Redesigning a Minibinder Against a Thioesterase

The target was a thioesterase from Burkholderiales, possibly a single domain of the full protein. Its binding site combined an exposed β-strand, the loop following it, and a helical stretch near the C-terminus.

Target sequence: MAESAQLDYVIRTGLMRDMLSRGYSFVNTSQLVRFARPVRLFSRVAVASQVIYADDKCAYFHHVFTVGTLLHAEVFVKMKFKKGRLTIAPSQLLGSFAGPKPALLQHWDDTLAAAPQDLHA

Starting minibinder, 81 residues: MSIEEKVEIVEREIREYAKRLGKKVKIEIRGNILYAQVGKNIAVIIFSEDGKIEVYLGYKEPDISDFDQIMIPPSADVMNQ

Computed backbone of the complex, before any changes:
């Protein structure tokens, strides 16, 4: 876990550090975590990370956790970018993404919206 | 382990986590789906028959511009079948 996660983290942190130095901030508004297999203490976990989509509202990150060739967990992160109080379109900073928004991202919003109303109050 | 047993274990873990943080907790269970609010965070946890677990996390009223998000991972016992 440590060496692979540290490498991916350093690459991701470097990008985010550059944006922070330019006055941007990030708001993690939602996460989707899929646990397929347990991650044992002291397992060698590989982490692969990427930006999978961005539009004028949000950027979406995907992290895949594997042990050997087996998938153990996935983490999706939805972020808004801000500069001061202004929301900034992430596509302006990260570039355009070809193709349609993945359907998983729409399902994600629907699942949270379906939570009982008394939890939203 | 049955889905019902997994749900009960995770509910207990969420309540213990909220107590350690001094945060309010609300939980509603509908079959294989656990809905939880811990402070401002909302979680929807879905327990599949194949042992996979999906956790959807969101904020009810976010006033945060940082990366401090709270995720409660399932225990190893819940993940083992």

The binder's fourth strand paired with the target strand around Gln31 to Phe35. Side chains from the binder's sheet faced the target's C-terminal region, and its second helix reached Phe35. All structures, and all verdicts on whether binding rose, fell or held, came from computation rather than measurement. Each candidate was made from the working design, the best so far, and compared with it. Mutations always refer to the binder.

The first candidate combined K52Q, in the fourth strand, with I64L, in the second helix. Lys52 had grazed the target's Phe35 and Ala36, and Ile64 its Val27. The predicted effect was negative. Leu64 packed against the target's Ser25 and Val27, while the binder's Phe67 lost the target's Met16, but the contacts gave no clear explanation.

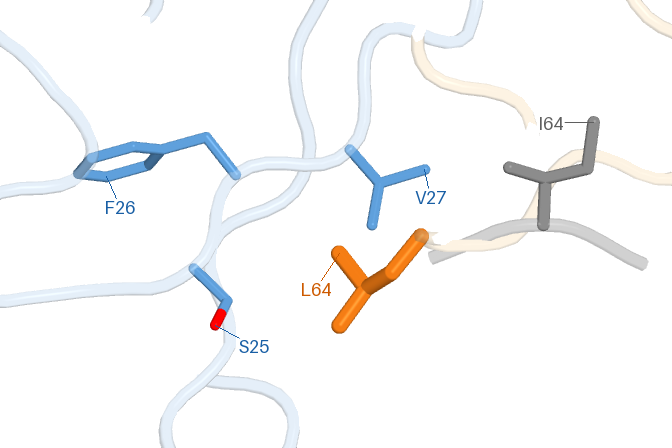
I64L near target Ser25, Phe26 and Val27, with the old binder laid onto the new pose; old side chains are gray, new ones orange and target residues blue. Throughout, dashed lines are the polar contacts of just the one model drawn; the text follows the consensus of the predictions, so the two can differ.

Next came E28Q and E54L. Glu28, in the first strand, had rested on the target's Pro116 near the like-charged Asp118, and Glu54, in the fourth, had formed a salt bridge with its Arg34. The calculation strongly disfavored the pair, finding no reliable binding arrangement. Leucine cannot pair with arginine's charge, a plausible cause, although neither mutation was tested alone.

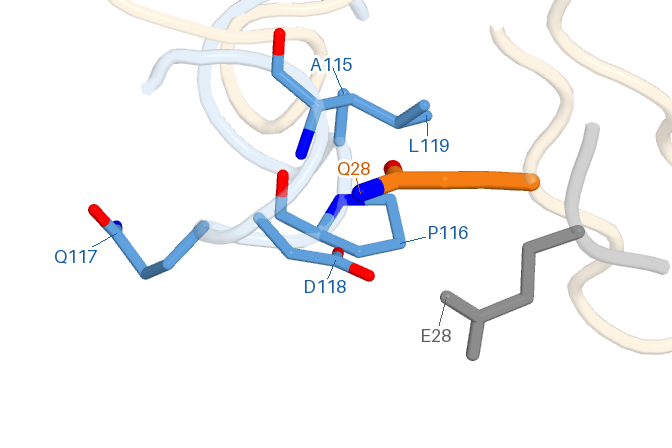
E28Q near target Pro116 and Asp118, with the variant laid onto the earlier pose.

Another candidate paired E54Y, at the same salt bridge, with I42F in the third strand, where isoleucine had brushed the target's Leu112, Ala115, Leu119 and His120. It was a far poorer predicted binder and could not be placed with confidence. The lost charge, the bulk of two aromatic rings, or both may have been responsible.

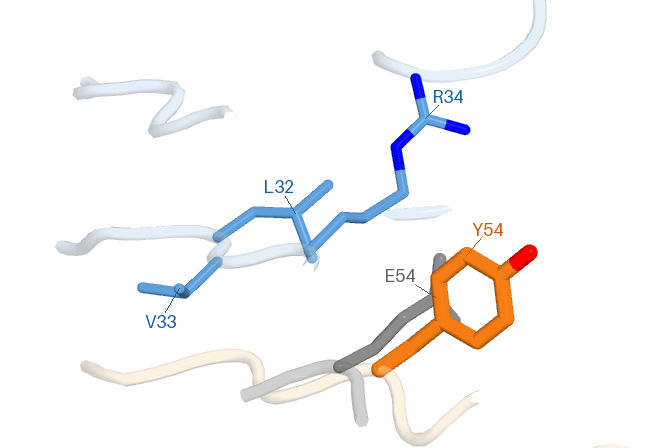
E54Y beside target Leu32, Val33 and Arg34.

K52A alone shortened the lysine that grazed the target's Phe35 and Ala36. Predicted affinity was lower. Alanine made similarly faint contacts, with the target's Arg34 and Phe35, leaving the decline unexplained.

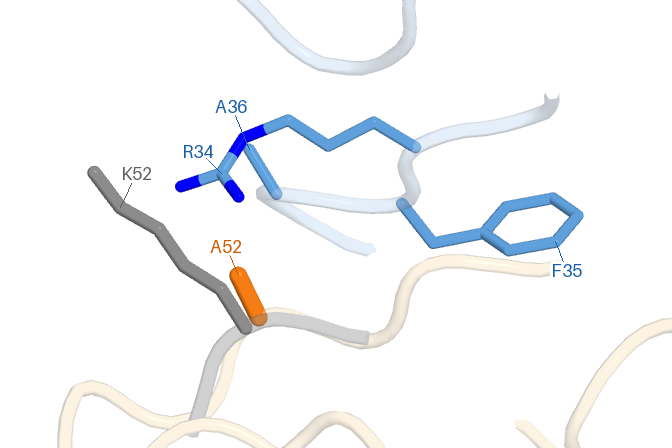
K52A beside target Arg34, Phe35 and Ala36.

Q37M and Y56K followed. Gln37, in the second strand, had leaned on the target's Leu119. Tyr56, in the fourth, had nestled among its Leu32, Trp108, Thr111 and Leu112 and hydrogen-bonded to His107. The pair was predicted to be severely damaging, and no dependable complex emerged. Placing a charge in this largely hydrophobic pocket was the likelier cause.

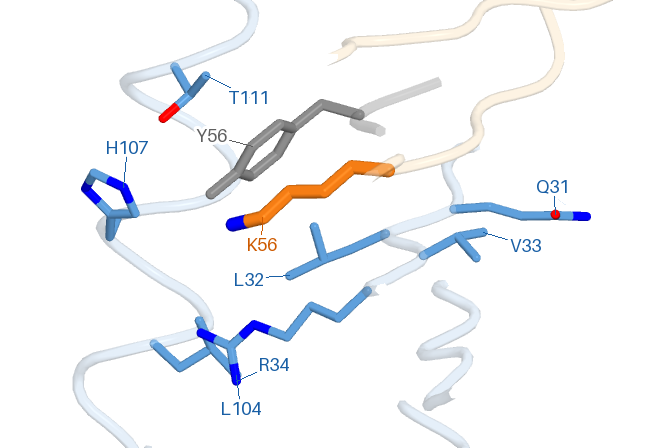
Y56K near target Leu32, His107 and Thr111, with the variant laid onto the earlier pose.

Y35V was tried with S65N. Tyr35, in the second strand, had covered the target's Ala115, Pro116 and Leu119, whereas Ser65, in the second helix, scarcely reached its Ser25. The predicted effect was strongly negative, with the binder's position left uncertain. Valine was probably too short to cover that nonpolar patch, though the asparagine may have contributed.

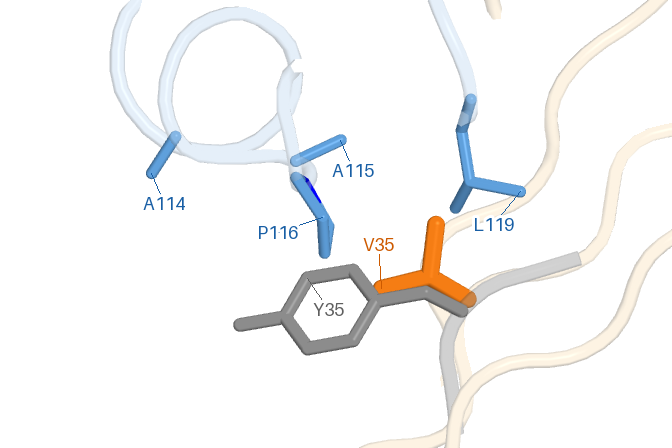
Y35V near target Ala115, Pro116 and Leu119, with the variant laid onto the earlier pose.

G58K added a side chain to the fourth strand, where glycine had made only glancing contact with the target's Thr29, Ser30 and Leu112. The calculation favored it, and it became the working design. Lys58 packed against Leu112, and the binder's Ile42 settled on the target's His120, although Lys60 and Phe67 of the binder lost contacts. Lysine's hydrocarbon stem probably filled empty space, and it also suits a strand better than flexible glycine.

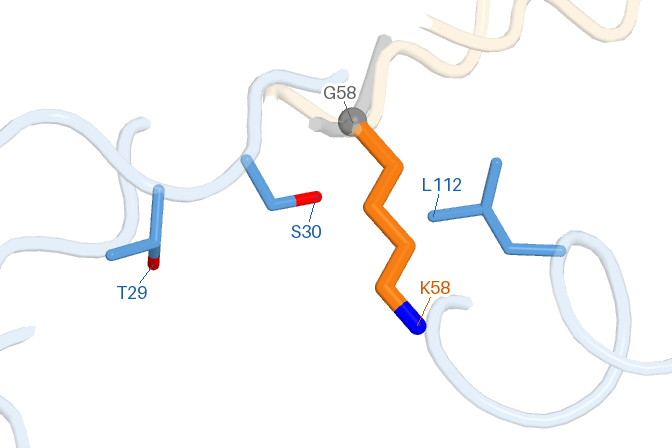
G58K beside target Thr29, Ser30 and Leu112.

D68N removed a charge from the second helix, at a position with no lasting target contact. It was predicted to be tolerated, without improvement, and was not kept. Asn68 reached the target's Asp8, apparently too peripheral a contact to matter.

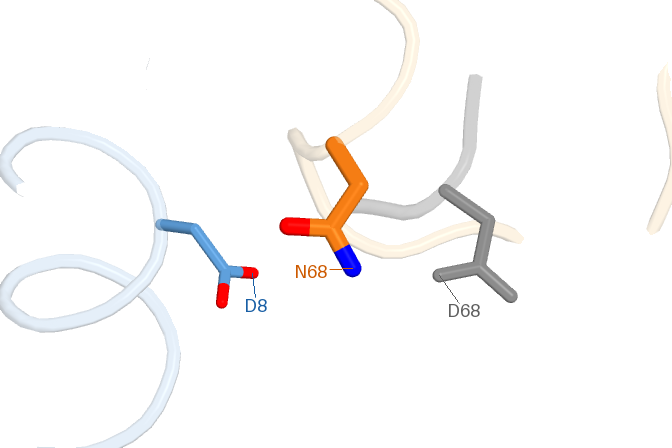
D68N beside target Asp8.

K26Y was then combined with E54L. Lys26, in the first strand, had hydrogen-bonded to the backbone of the target's Asp118 and lain against Leu119, while Glu54 paired with its Arg34. Predicted affinity was much lower, and no credible pose was found. Suspicion again fell on the missing salt bridge, though Tyr26 could not be cleared.

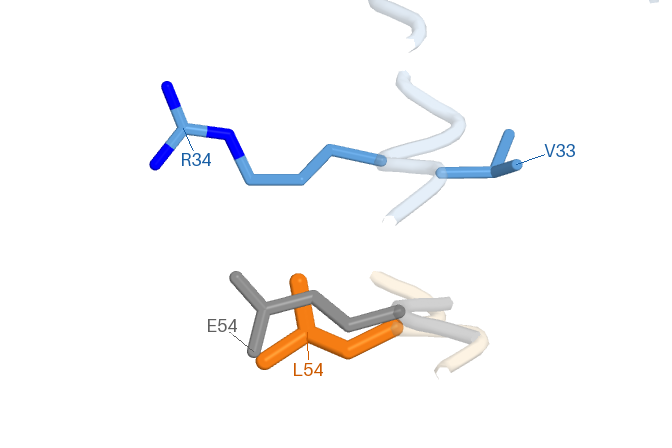
E54L beside target Val33 and Arg34.

K52E reversed the charge of the lysine skimming the target's Phe35 and Ala36, and F67Y altered a helix residue that now lacked steady contact. The predicted effect was neutral, and neither was retained. Tyr67 met the target's Val27, while Glu52 barely reached its Arg34 and Phe35. Position 52 evidently did not require a positive charge, at least in this combination.

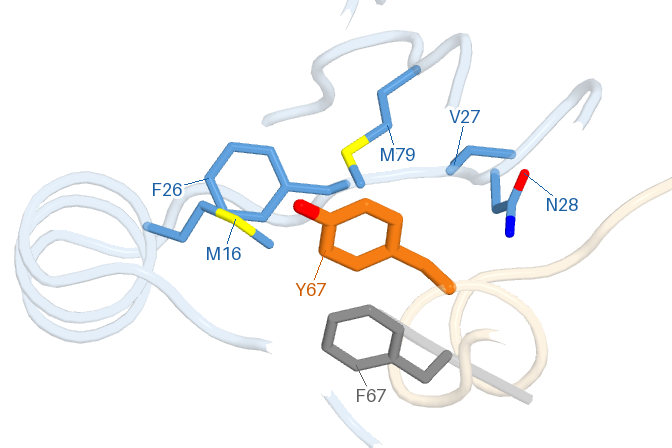
F67Y near target Phe26, Val27 and Asn28, with the old binder laid onto the new pose.

E54M and L57A both lay in the fourth strand. Glu54 had paired with the target's Arg34, and Leu57 had packed on its Gln31 while making backbone hydrogen bonds to Ser30 and Gln31. This was a much poorer predicted binder. Met54 still touched Arg34 and Ala57 kept the backbone bonds, but the salt bridge, the Gln31 packing and the bond from binder Tyr56 to target His107 disappeared. Strand pairing alone seemed insufficient.

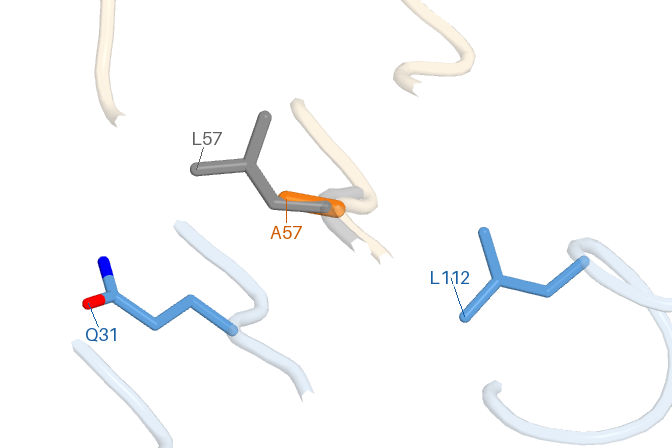
L57A near target Gln31 and Leu112.

Y56F removed the hydroxyl that bonded to the target's His107 from the ring lodged beside its Trp108. Predicted affinity was essentially unchanged, and tyrosine stayed. Phe56 packed against the same pocket residues, as well as His107, suggesting that the ring mattered more than the hydrogen bond.

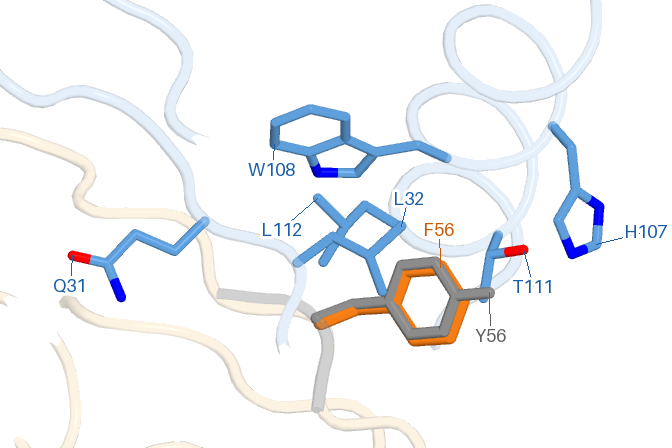
Y56F among target Leu32, His107, Trp108, Thr111 and Leu112.

L57I and Y59F changed the leucine on the target's Gln31 and the tyrosine lying along its Asn28 to Gln31. The calculation was indifferent, so the working design stood. Phe59 reproduced the tyrosine's contacts, and Ile57 kept the backbone bonds but lost the Gln31 packing. Both that packing and the hydroxyl appeared dispensable.

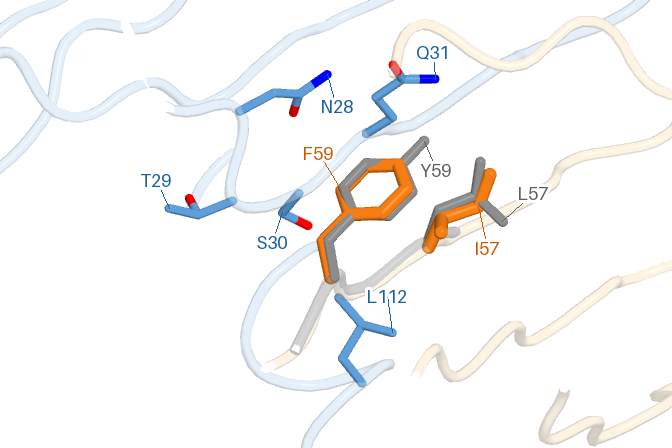
Y59F and L57I near target Asn28 to Gln31 and Leu112.

I42L was paired with D66E. Ile42 had rested on the target's His120, and Asp66, in the second helix, had just reached its Asn28. The pair was predicted to be advantageous, and both were carried forward. Leu42 packed on the target's Leu112 and Ala115, while Glu66 made no persistent contact. Leucine may have fitted this nonpolar surface better, but glutamate also favors helices, so the credit could not be divided.

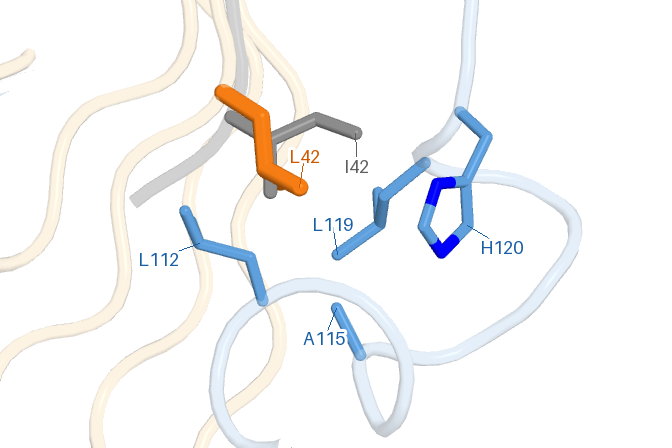
I42L among target Leu112, Ala115, Leu119 and His120.

S75A and V78L changed second-helix residues that had no steady contact with the target. The predicted effect was positive, and this became the working design. The pose shifted, bringing Ala75 and the binder's Ile72 onto the target's Phe35, which the binder's Ile53 ceased to pack against. Binder Lys52 and Ile64 also gained packing on target Ala36 and Asn28, respectively, while Leu78 remained out of contact. Both new residues favor helices, and a steadier, less polar helix may have covered Phe35 better.

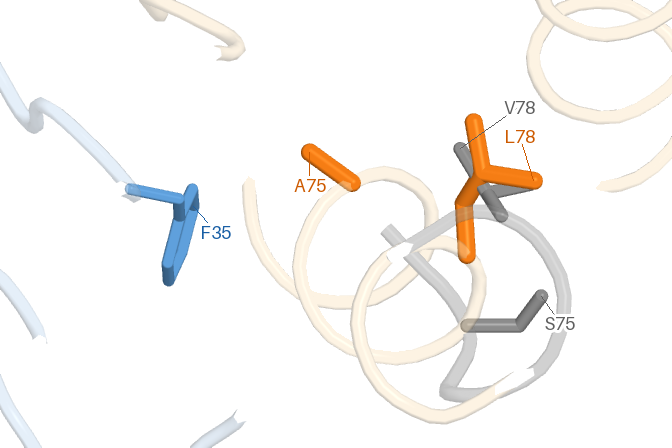
S75A and V78L with target Phe35, the old binder laid onto the new pose.

E28K and I72F replaced the glutamate near the target's Pro116 and Asp118 and the isoleucine on its Phe35. Predicted binding held about level, and neither was adopted. Lys28 formed a salt bridge with Asp118, while Phe72 left Phe35 for the target's Gln31 and Val33. The changes may have offset each other, or both mattered little.

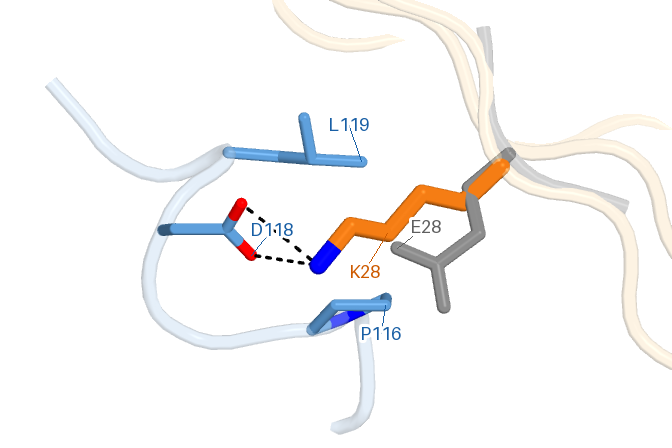
E28K beside target Pro116, Asp118 and Leu119.

K26I altered the lysine that touched the target's Leu119 and bonded to the Asp118 backbone, and K60R a loop residue without stable contact. The pair was predicted to be tolerated but no better, and was set aside. Ile26 kept only the Leu119 packing, while Arg60 bonded to the target's backbone at Leu119 and His120, perhaps compensating.

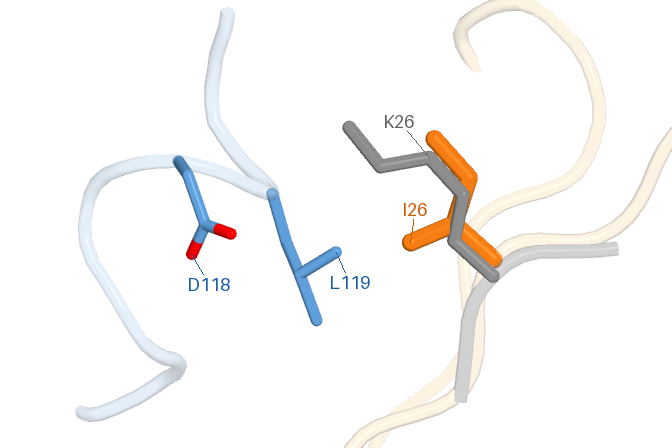
K26I beside target Asp118 and Leu119.

R30F was combined with L57I. Arg30, in the first strand, had lain on the target's Pro116, and Leu57 on its Gln31. Predicted affinity was about the same, and the working design remained. Phe30 found no steady partner, whereas Ile57 kept both the backbone bonds and the packing. The arginine's contact therefore seemed minor.

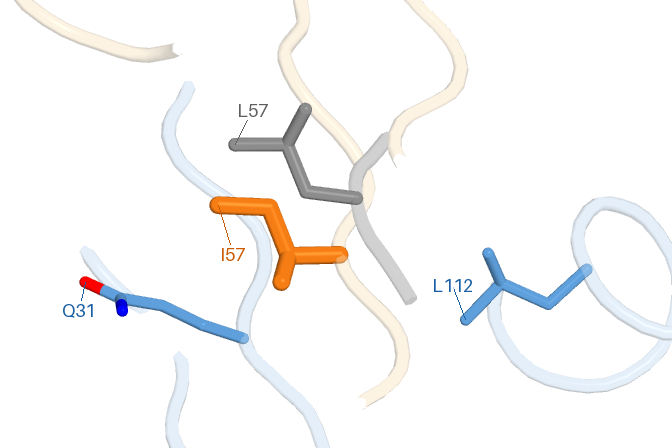
L57I near target Gln31 and Leu112.

The best design carried G58K, I42L, D66E, S75A and V78L. It was a far better predicted binder than the start, with a confidently modelled interface.

Final sequence: MSIEEKVEIVEREIREYAKRLGKKVKIEIRGNILYAQVGKNLAVIIFSEDGKIEVYLKYKEPDISEFDQIMIPPAADLMNQ

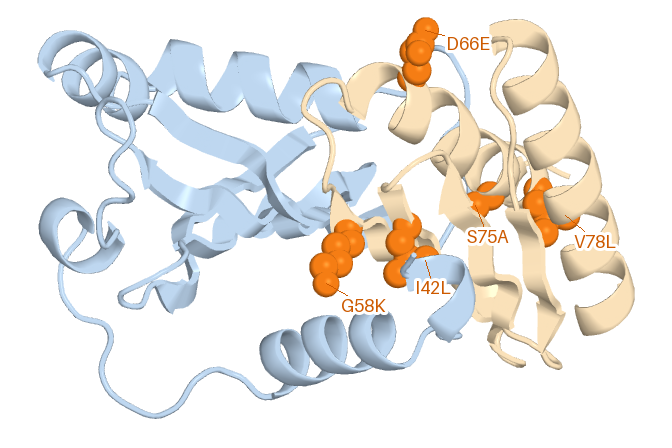
The final complex, with the target pale blue, the binder pale orange and side chains differing from the start shown as orange spheres.

Overall, the predictions favored a binder whose residues 53 to 59 paired along the target strand from Thr29 to Phe35. Its key side chains appeared to be glutamate at 54 opposite the target's Arg34, tyrosine or phenylalanine at 56 beside its Trp108, and tyrosine at 35 over its Ala115, Pro116 and Leu119. The favored design also covered the target's Leu112 with Lys58 and Leu42, and its Phe35 with nonpolar helix residues, including Ile72, Ala75 and Met79. Leucine or isoleucine served at binder position 57 and either aromatic ring at 59, while new polar contacts at the rim brought no evident gain.

The predictions argued against glycine at binder position 58 and alanine at 52. They also warned against losing the acid at 54, placing a charge at 56 or shrinking the ring at 35, although each of those changes was seen only alongside another mutation.